Client: My target is a response regulator transcription factor from Paenarthrobacter, and my starting design is an 81-residue minibinder.

Target: MEGITHRIRVVLIDDEELIRAGLALVLATEPDIEVVGEAGDGTSGINTVISVRPDVVVMDVRMRGTDGITATRLLNSKDFEAEHGTAPPILILTTFGDDADVDSALRSGATGFLLKNSAPQILAAAIRALARGEGWVDSSVTKSLLRQYGTNPKREFTQARRRPPGQEELRDLTPREQEVLAAMARGLKNSQIAEELFLSETTVKSHVHRILMKLGLTDRSQAVAVAFRSGLMQPRSE

Starting design: MSEPVRMLEELLRELEPSPRPNDGNKRPLRRLRRLKRLLKKRDSSGDDDDDDRDSYDFLSYILRRAARAIRAMRRRDRDRE

Predicted structure:
Amino acid sequence: MEGITHRIRVVLIDDEELIRAGLALVLATEPDIEVVGEAGDGTSGINTVISVRPDVVVMDVRMRGTDGITATRLLNSKDFEAEHGTAPPILILTTFGDDADVDSALRSGATGFLLKNSAPQILAAAIRALARGEGWVDSSVTKSLLRQYGTNPKREFTQARRRPPGQEELRDLTPREQEVLAAMARGLKNSQIAEELFLSETTVKSHVHRILMKLGLTDRSQAVAVAFRSGLMQPRSE
Amino acid sequence: MSEPVRMLEELLRELEPSPRPNDGNKRPLRRLRRLKRLLKKRDSSGDDDDDDRDSYDFLSYILRRAARAIRAMRRRDRDRE
């Protein structure tokens, strides 16, 4: 066969069918990535991994039945390796940087950790890194990992590397709220934001309200100022 | 009808009447159609999962990412001509 058309083969394991379908959609836009299997729990996920032999496993932590940490442990067990060979690298999705979940996942042999809310933005990059034999740690999870090993995440190398000066203000905003905030900062009216982001105007108004509440602000121009100083926006030429 | 369903329907409208078939559109289109079916089933059934608001927020974000990627891919295909 002429040419190398290798795609990274991925199994998605997540008990929320709608979210799993959405992640599959995001990956379907990547020419070098193919979802070759899906499962809704840890046990069926392991069987799917055995059956299709993917390059990377994307594993949700909290699932009904066999959870993602247990499934990761089993995939990385010596019994599994003896019977099926070395498991593919496992990218954990976690809702929080919960110290217990992060620690358990590290001990289970996962080599990638990603917040579920960050997954649509960076999932493809994380998959590519794991497929190359590298690790991936979301910056939100890094603090928790460093605390688990007794390393103070407030030592200057961690603080200096991870956070631009305004980003702390945005940590309570969802990714969608950040997009609405960025659109507000561009001067778009709610109807224009709705059109650009494929939302109803009512939904945009709700997001604007929640943004103001979460930032402790009372008006739109204050929110715009936060968007610019947080690094959410590129400064205009000037 | 929920906002993710509306977003999906608009994106399908953009993608389905493609004047030239290509492999780049086939995989996202199949995934969009599946996602539309799942969303419509969920909206119609009155699903008892009351904490779905976070899932819908997450899904809206997913759809915006997919839309940007699809539109960029279509622009690149046009520019190759």

How does it sit?

Consultant: The binder's second and third helices lie against a target helix. On the second, L32, L35, L38, L39 and R42 cover the target's nonpolar L18, A21 and L25. Binder R31 and R34 form salt bridges, while R27 hydrogen-bonds to the target's backbone. On the third, F58, L59, I62 and A66 meet the target between L18 and V26, and Y61 and R65 reach its P120 and Q121. All structures and outcomes here are computed, with no experiment behind them.

Client: What happens with the binder swaps L38K and A66L?

Consultant: Predicted affinity falls. K38 gains a salt bridge to target E17 but leaves L18, while L66 still meets target L25. The pose shifts, and binder R34 loses its own bridge to E17, so one charge pair may merely replace another. The start remains the running best.

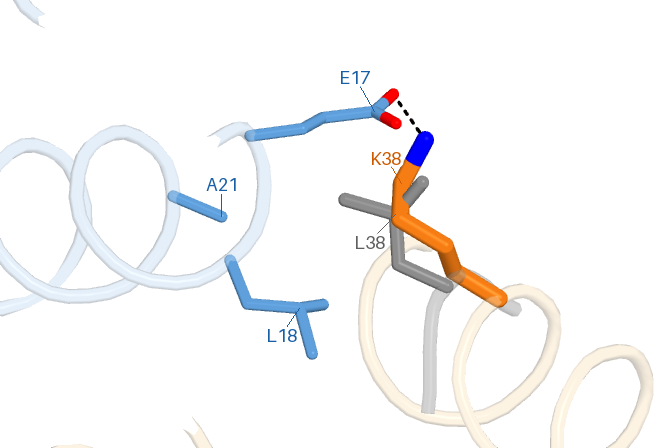
Binder L38K beside target E17, L18 and A21, with the old side chain gray, the new one orange and target residues blue. These views use one predicted model apiece and draw its polar contacts as dashes; the description keeps to bonds found in a majority of the models.

Client: And P17A with I62V?

Consultant: Predicted affinity rises, making this mutant the running best. Binder position 17, in the first helix, has no lasting target contact either way. The smaller V62 keeps target G22, V26 and P120 and adds L25. Valine may fit that nonpolar surface better, though neither swap is tested alone.

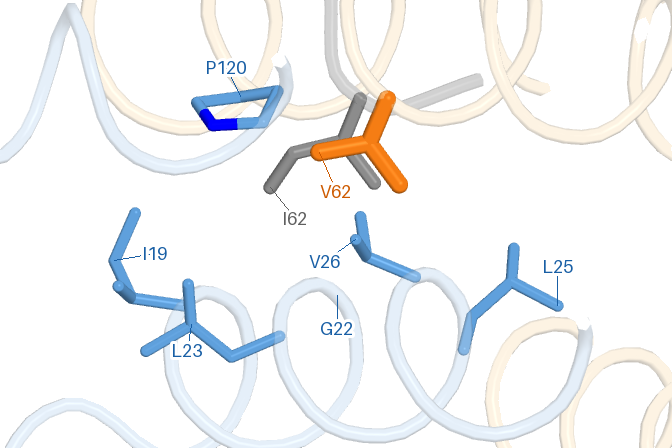
Binder I62V among target G22, L25, V26 and P120.

Client: Building on that, what about L32H and S55F?

Consultant: Predicted affinity falls steeply. Binder L32 normally rests on target L25, and S55 just grazes target E16, L18 and I19. The mutant cannot be placed reliably, so a polar histidine on a greasy patch, or crowding by phenylalanine, are only guesses.

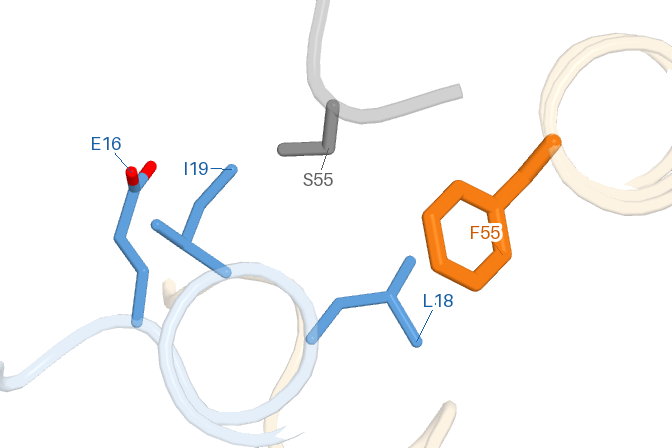
Binder S55F, overlaid on the earlier pose, near target E16, L18 and I19.

Client: How about L38E with R65K?

Consultant: This pair lowers predicted affinity. The new glutamate keeps leucine's contacts but puts a negative charge near target E17. K65 touches target V26 and P120, without arginine's hydrogen bonds to the P120 and Q121 backbone. Either change could contribute.

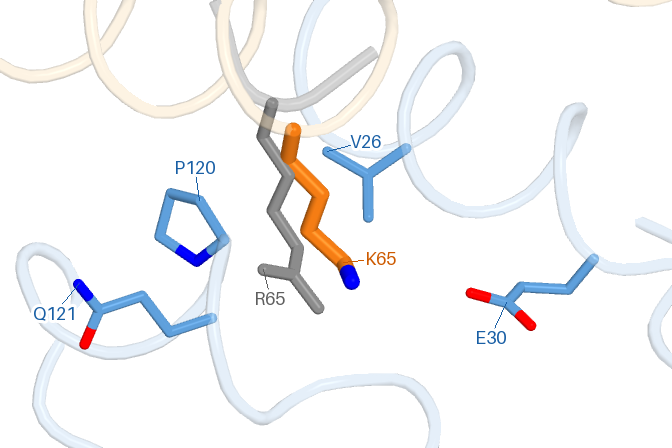
Binder R65K near target V26, E30, P120 and Q121.

Client: R34K and L59I?

Consultant: Predicted affinity holds about level. K34 loses the salt bridge to target E38, but also an unfavorable approach to target R20. I59 stays on target L18, and binder R42 and S55 gain polar contacts with target E16. These changes may balance; neither swap is kept.

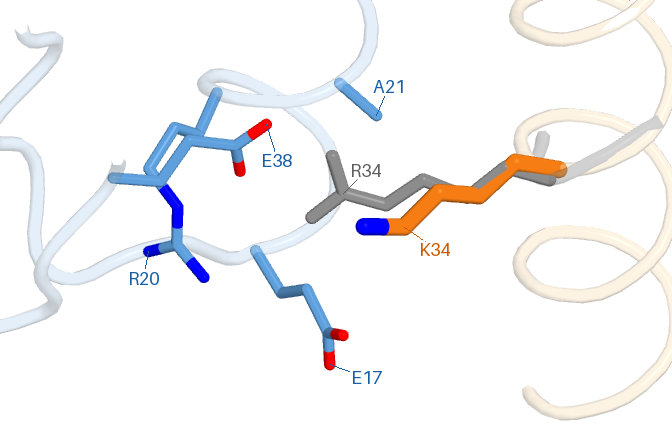
Binder R34K near target E17, R20 and E38.

Client: What do L38M and A66G do?

Consultant: They bring predicted affinity down. M38 adds target A21 to its contacts, but G66 has no side chain to reach target L25, and binder A69 leaves target T29. Glycine may also loosen the third helix.

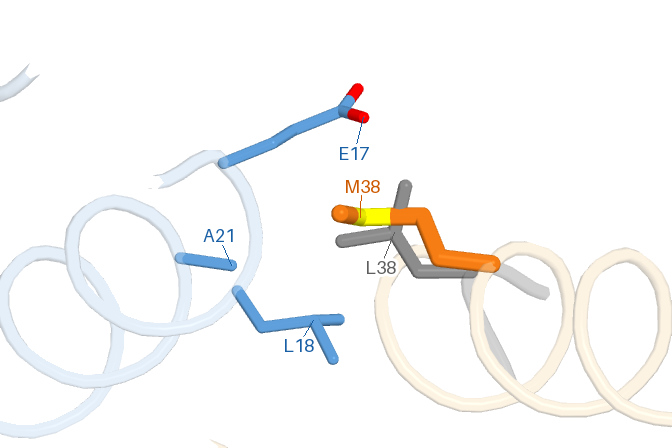
Binder L38M near target E17, L18 and A21, with the old binder overlaid on the new pose.

Client: Suppose the swaps are L32I and L38W.

Consultant: There is a large fall in predicted affinity. I32 still meets target L25, while W38 retains target E17 and L18 and adds a hydrogen bond to E17. The contacts don't explain the loss.

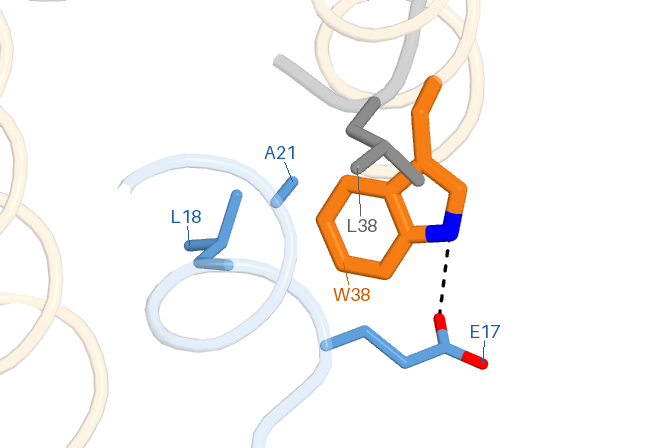
Binder L38W beside target E17, L18 and A21.

Client: D23E together with L35S?

Consultant: Predicted affinity falls sharply. Either acid at binder position 23 only brushes target R7. Leucine at 35 sits against target A21, which the small, polar serine scarcely reaches. Lost nonpolar packing seems the likelier cause, though the swaps aren't separated.

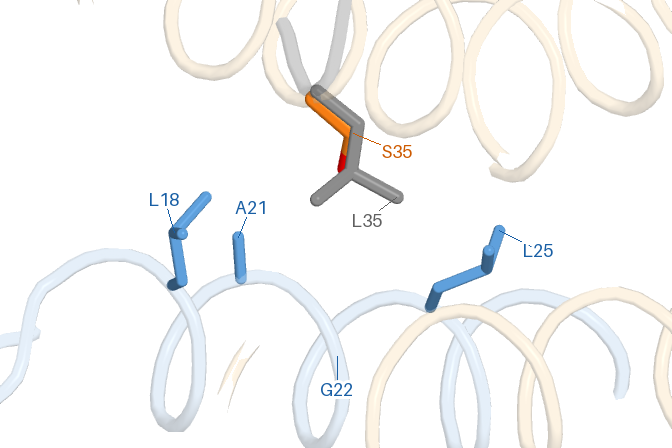
Binder L35S facing target L18, A21, G22 and L25.

Client: What about R42G and A69Y?

Consultant: Here predicted affinity falls. G42 gives up target L18, while Y69 stays on target T29. Binder R65 trades its packing against target Q121 for polar contacts with T29 and E30. Uncovering L18, a more flexible helix or that rearrangement could be responsible.

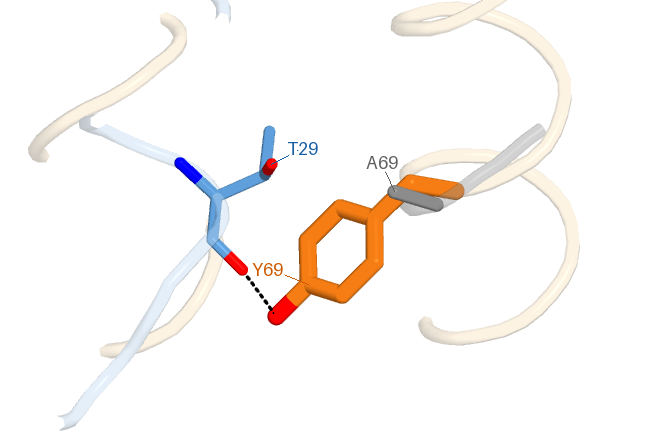
Binder A69Y beside target T29.

Client: And Y61F with R65K?

Consultant: Predicted affinity is essentially unchanged, and the running best stands. Both new side chains lie against target P120 and Q121 without the former hydrogen bonds, which suggests those bonds are dispensable. It also casts suspicion on L38E in the earlier pairing with R65K.

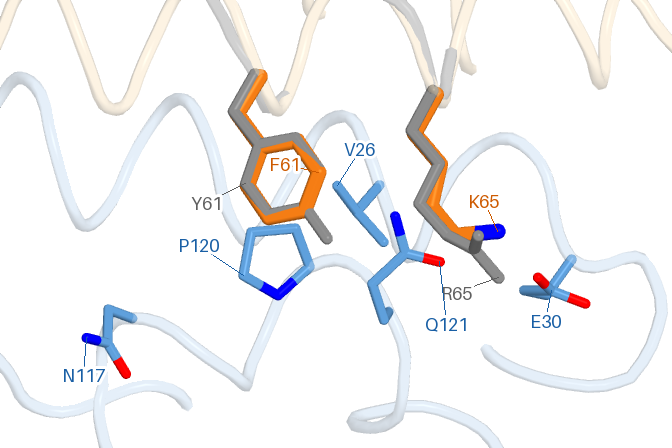
Binder Y61F and R65K around target P120 and Q121.

Client: How does R27K with L35H fare?

Consultant: Predicted affinity falls a long way. In the running best, R27 hydrogen-bonds to the backbone of target E30 and I33, and L35 covers target A21. The mutant has no dependable pose to inspect, but both polar replacements for L35 have now accompanied large losses.

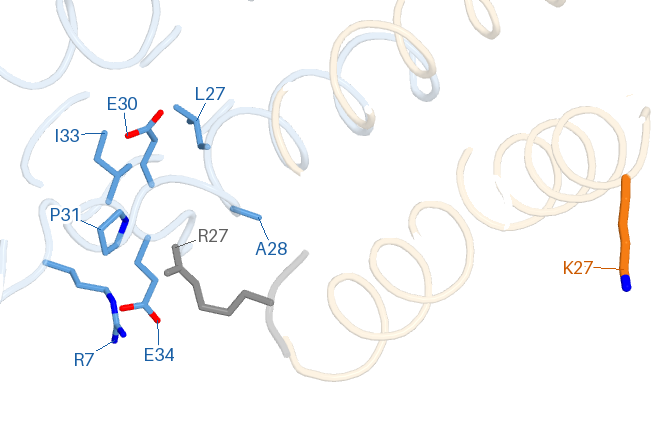
Binder R27K, overlaid on the earlier pose, near target R7, E30 and I33.

Client: R34I and L59Y?

Consultant: The mutant's predicted affinity falls. I34 loses the bridge to target E38 and hardly reaches A21. Y59 adds packing on target I19 and hydrogen bonds to the L18 and I19 backbone, while binder Y61 loses its bond to target Q121. Both lost interactions seemed expendable earlier, so the contacts leave the cause unclear.

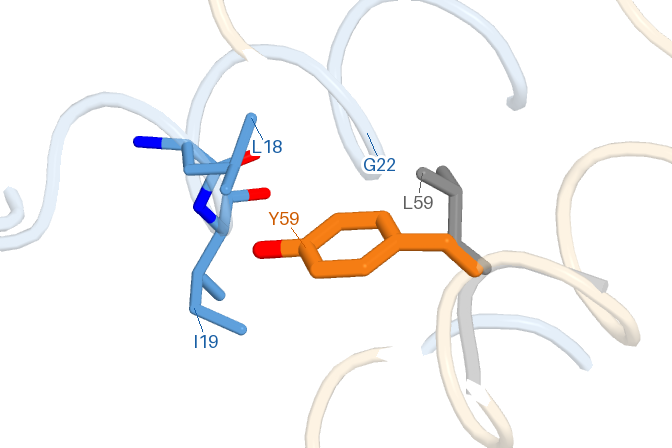
Binder L59Y near target L18, I19 and G22, with the old binder overlaid on the new pose.

Client: What comes of P28S and R42K?

Consultant: Little changes in predicted affinity, so neither is carried forward. S28 only skims target A28 and T29, where proline sits snugly, and binder R27 moves a backbone hydrogen bond from target I33 to A28. K42 still covers target L18, probably because lysine, like arginine, has a long hydrocarbon stem.

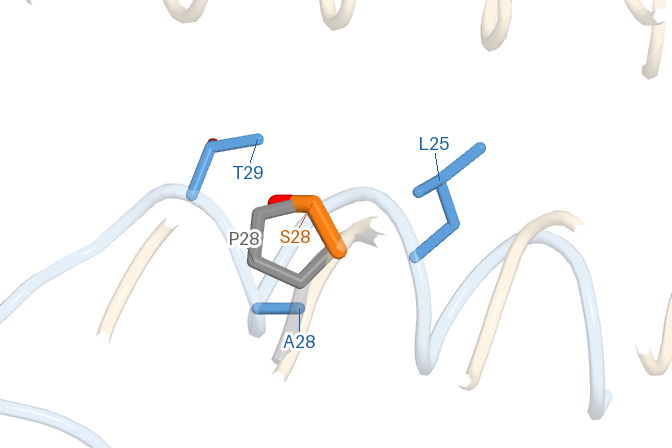
Binder P28S near target L25, A28 and T29, with the old binder overlaid on the new pose.

Client: And R42M with L59Q?

Consultant: Predicted affinity falls heavily. Both new residues touch target L18, but Q59 brings a polar amide against it and I19, which may be costly. The third helix's contacts also rearrange: binder F58 loses target L23 and P120, and V62 loses target V26, although others form.

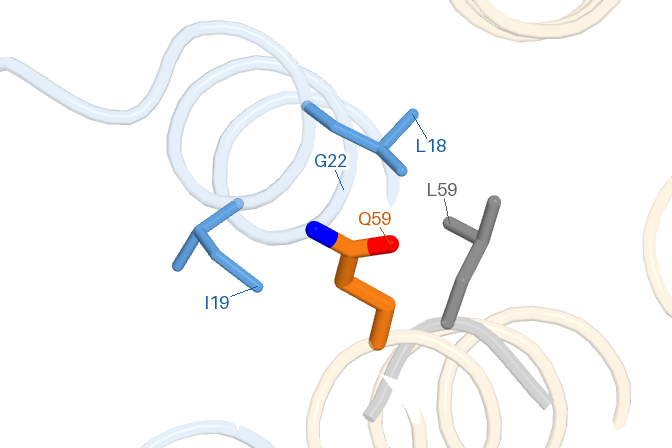
Binder L59Q beside target L18, I19 and G22.

Client: L39E plus F58W?

Consultant: A fall in predicted affinity follows. The charged E39 lets go of target L18. W58 keeps target I19 and L23, adds G22 and N117 and hydrogen-bonds to the K116 backbone, but loses P120. The gains apparently fail to repay the lost nonpolar contacts.

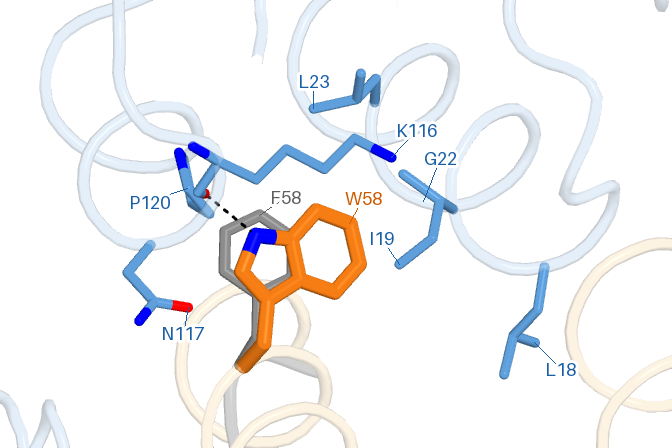
Binder F58W among target I19, L23, K116 and P120, with the old binder overlaid on the new pose.

Client: What about D23W and L59S?

Consultant: Predicted affinity falls by a wide margin. W23 makes no stable target contact, and binder R27 loses its bonds to the backbone of target E30 and I33. S59 still touches target L18 but offers much less nonpolar surface. Either region could account for it.

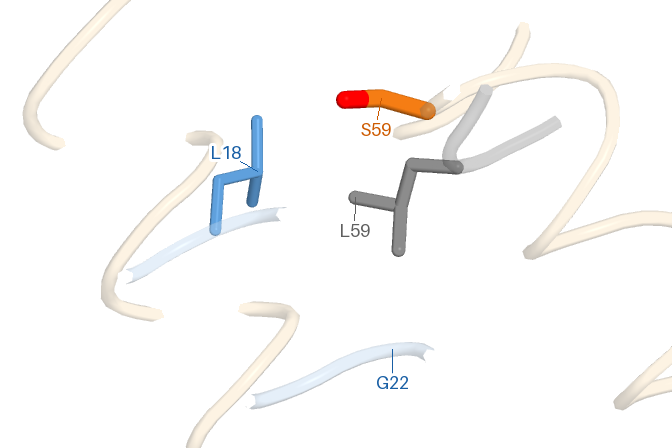
Binder L59S near target L18 and G22.

Client: S55M and Y61L?

Consultant: Predicted affinity rises, and this becomes the running best. M55 lies against target E16, L18 and I19, which serine hardly reaches. L61 keeps target P120 but releases Q121. Binder R42 and R65 gain salt bridges to target E16 and E30, respectively. Filling the space at 55 is a plausible reason, but the swaps share the result.

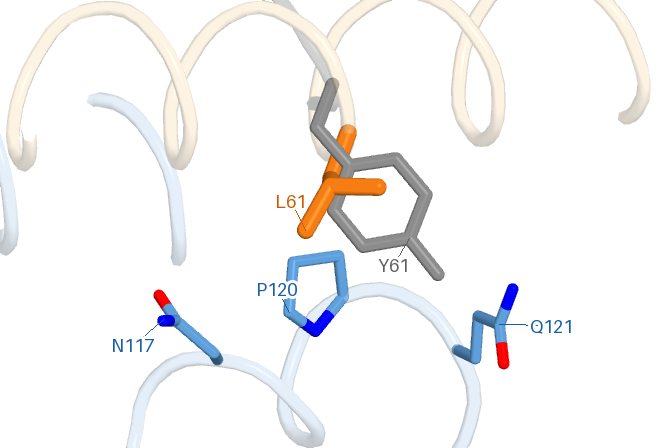
Binder Y61L near target N117, P120 and Q121.

Client: From there, L38E with R64E?

Consultant: Predicted affinity stays about the same, so neither is kept. Binder position 64 remains off the interface. The glutamate at 38 sits near the like charge of target E17 and leaves L18, while binder L35 and L59 gain contact with L18. That may compensate, so the cost of this swap seems to depend on its surroundings.

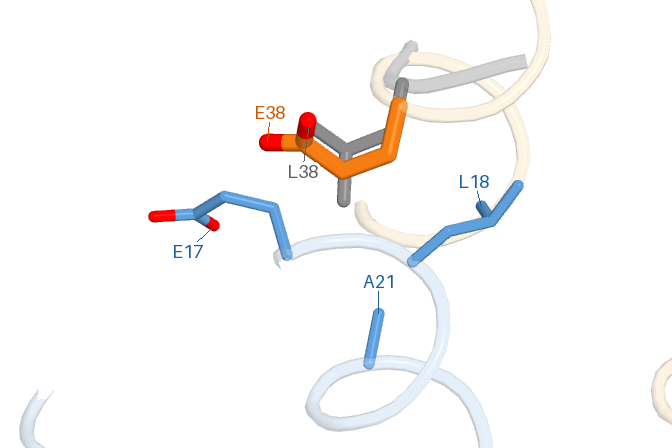
Binder L38E beside target E17, L18 and A21.

Client: Which design is best overall?

Consultant: The one carrying P17A, S55M, Y61L and I62V. Its predicted affinity is far above the start's, and its interface is modelled with confidence.

Final design: MSEPVRMLEELLRELEASPRPNDGNKRPLRRLRRLKRLLKKRDSSGDDDDDDRDMYDFLSLVLRRAARAIRAMRRRDRDRE

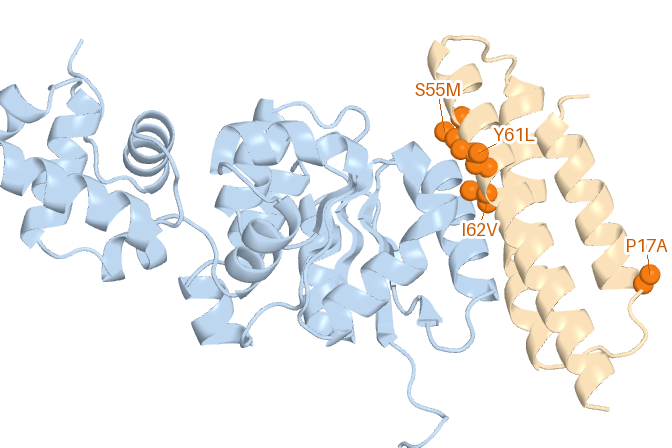
The final complex, with the target pale blue, the binder pale orange and side chains that differ from the start as orange spheres.

Client: So what does this target want from a binder?

Consultant: The predictions favor nonpolar cover over the target's L18, I19, L25, V26 and P120. On the binder's third helix, that means methionine at 55, phenylalanine at 58, leucine or isoleucine at 59, a hydrophobic residue at 61, and compact valine and alanine at 62 and 66. On the second, they favor leucines at 32, 35 and 39, usually leucine at 38, and a long side chain such as arginine or lysine at 42.

Around that patch, binder R31, R34, R42 and R65 pair with target E38, E17, E16 and E30, respectively, and binder R27 holds the target's backbone. Lysine appears tolerated at 34, 42 and 65.

Because the swaps come in pairs, these preferences are inferences. The predictions argue against polar residues at binder positions 32, 35, 39 and 59, glycine at 42 or 66, and tryptophan at 38. They favor keeping the nonpolar fit intact over adding a hydrogen bond.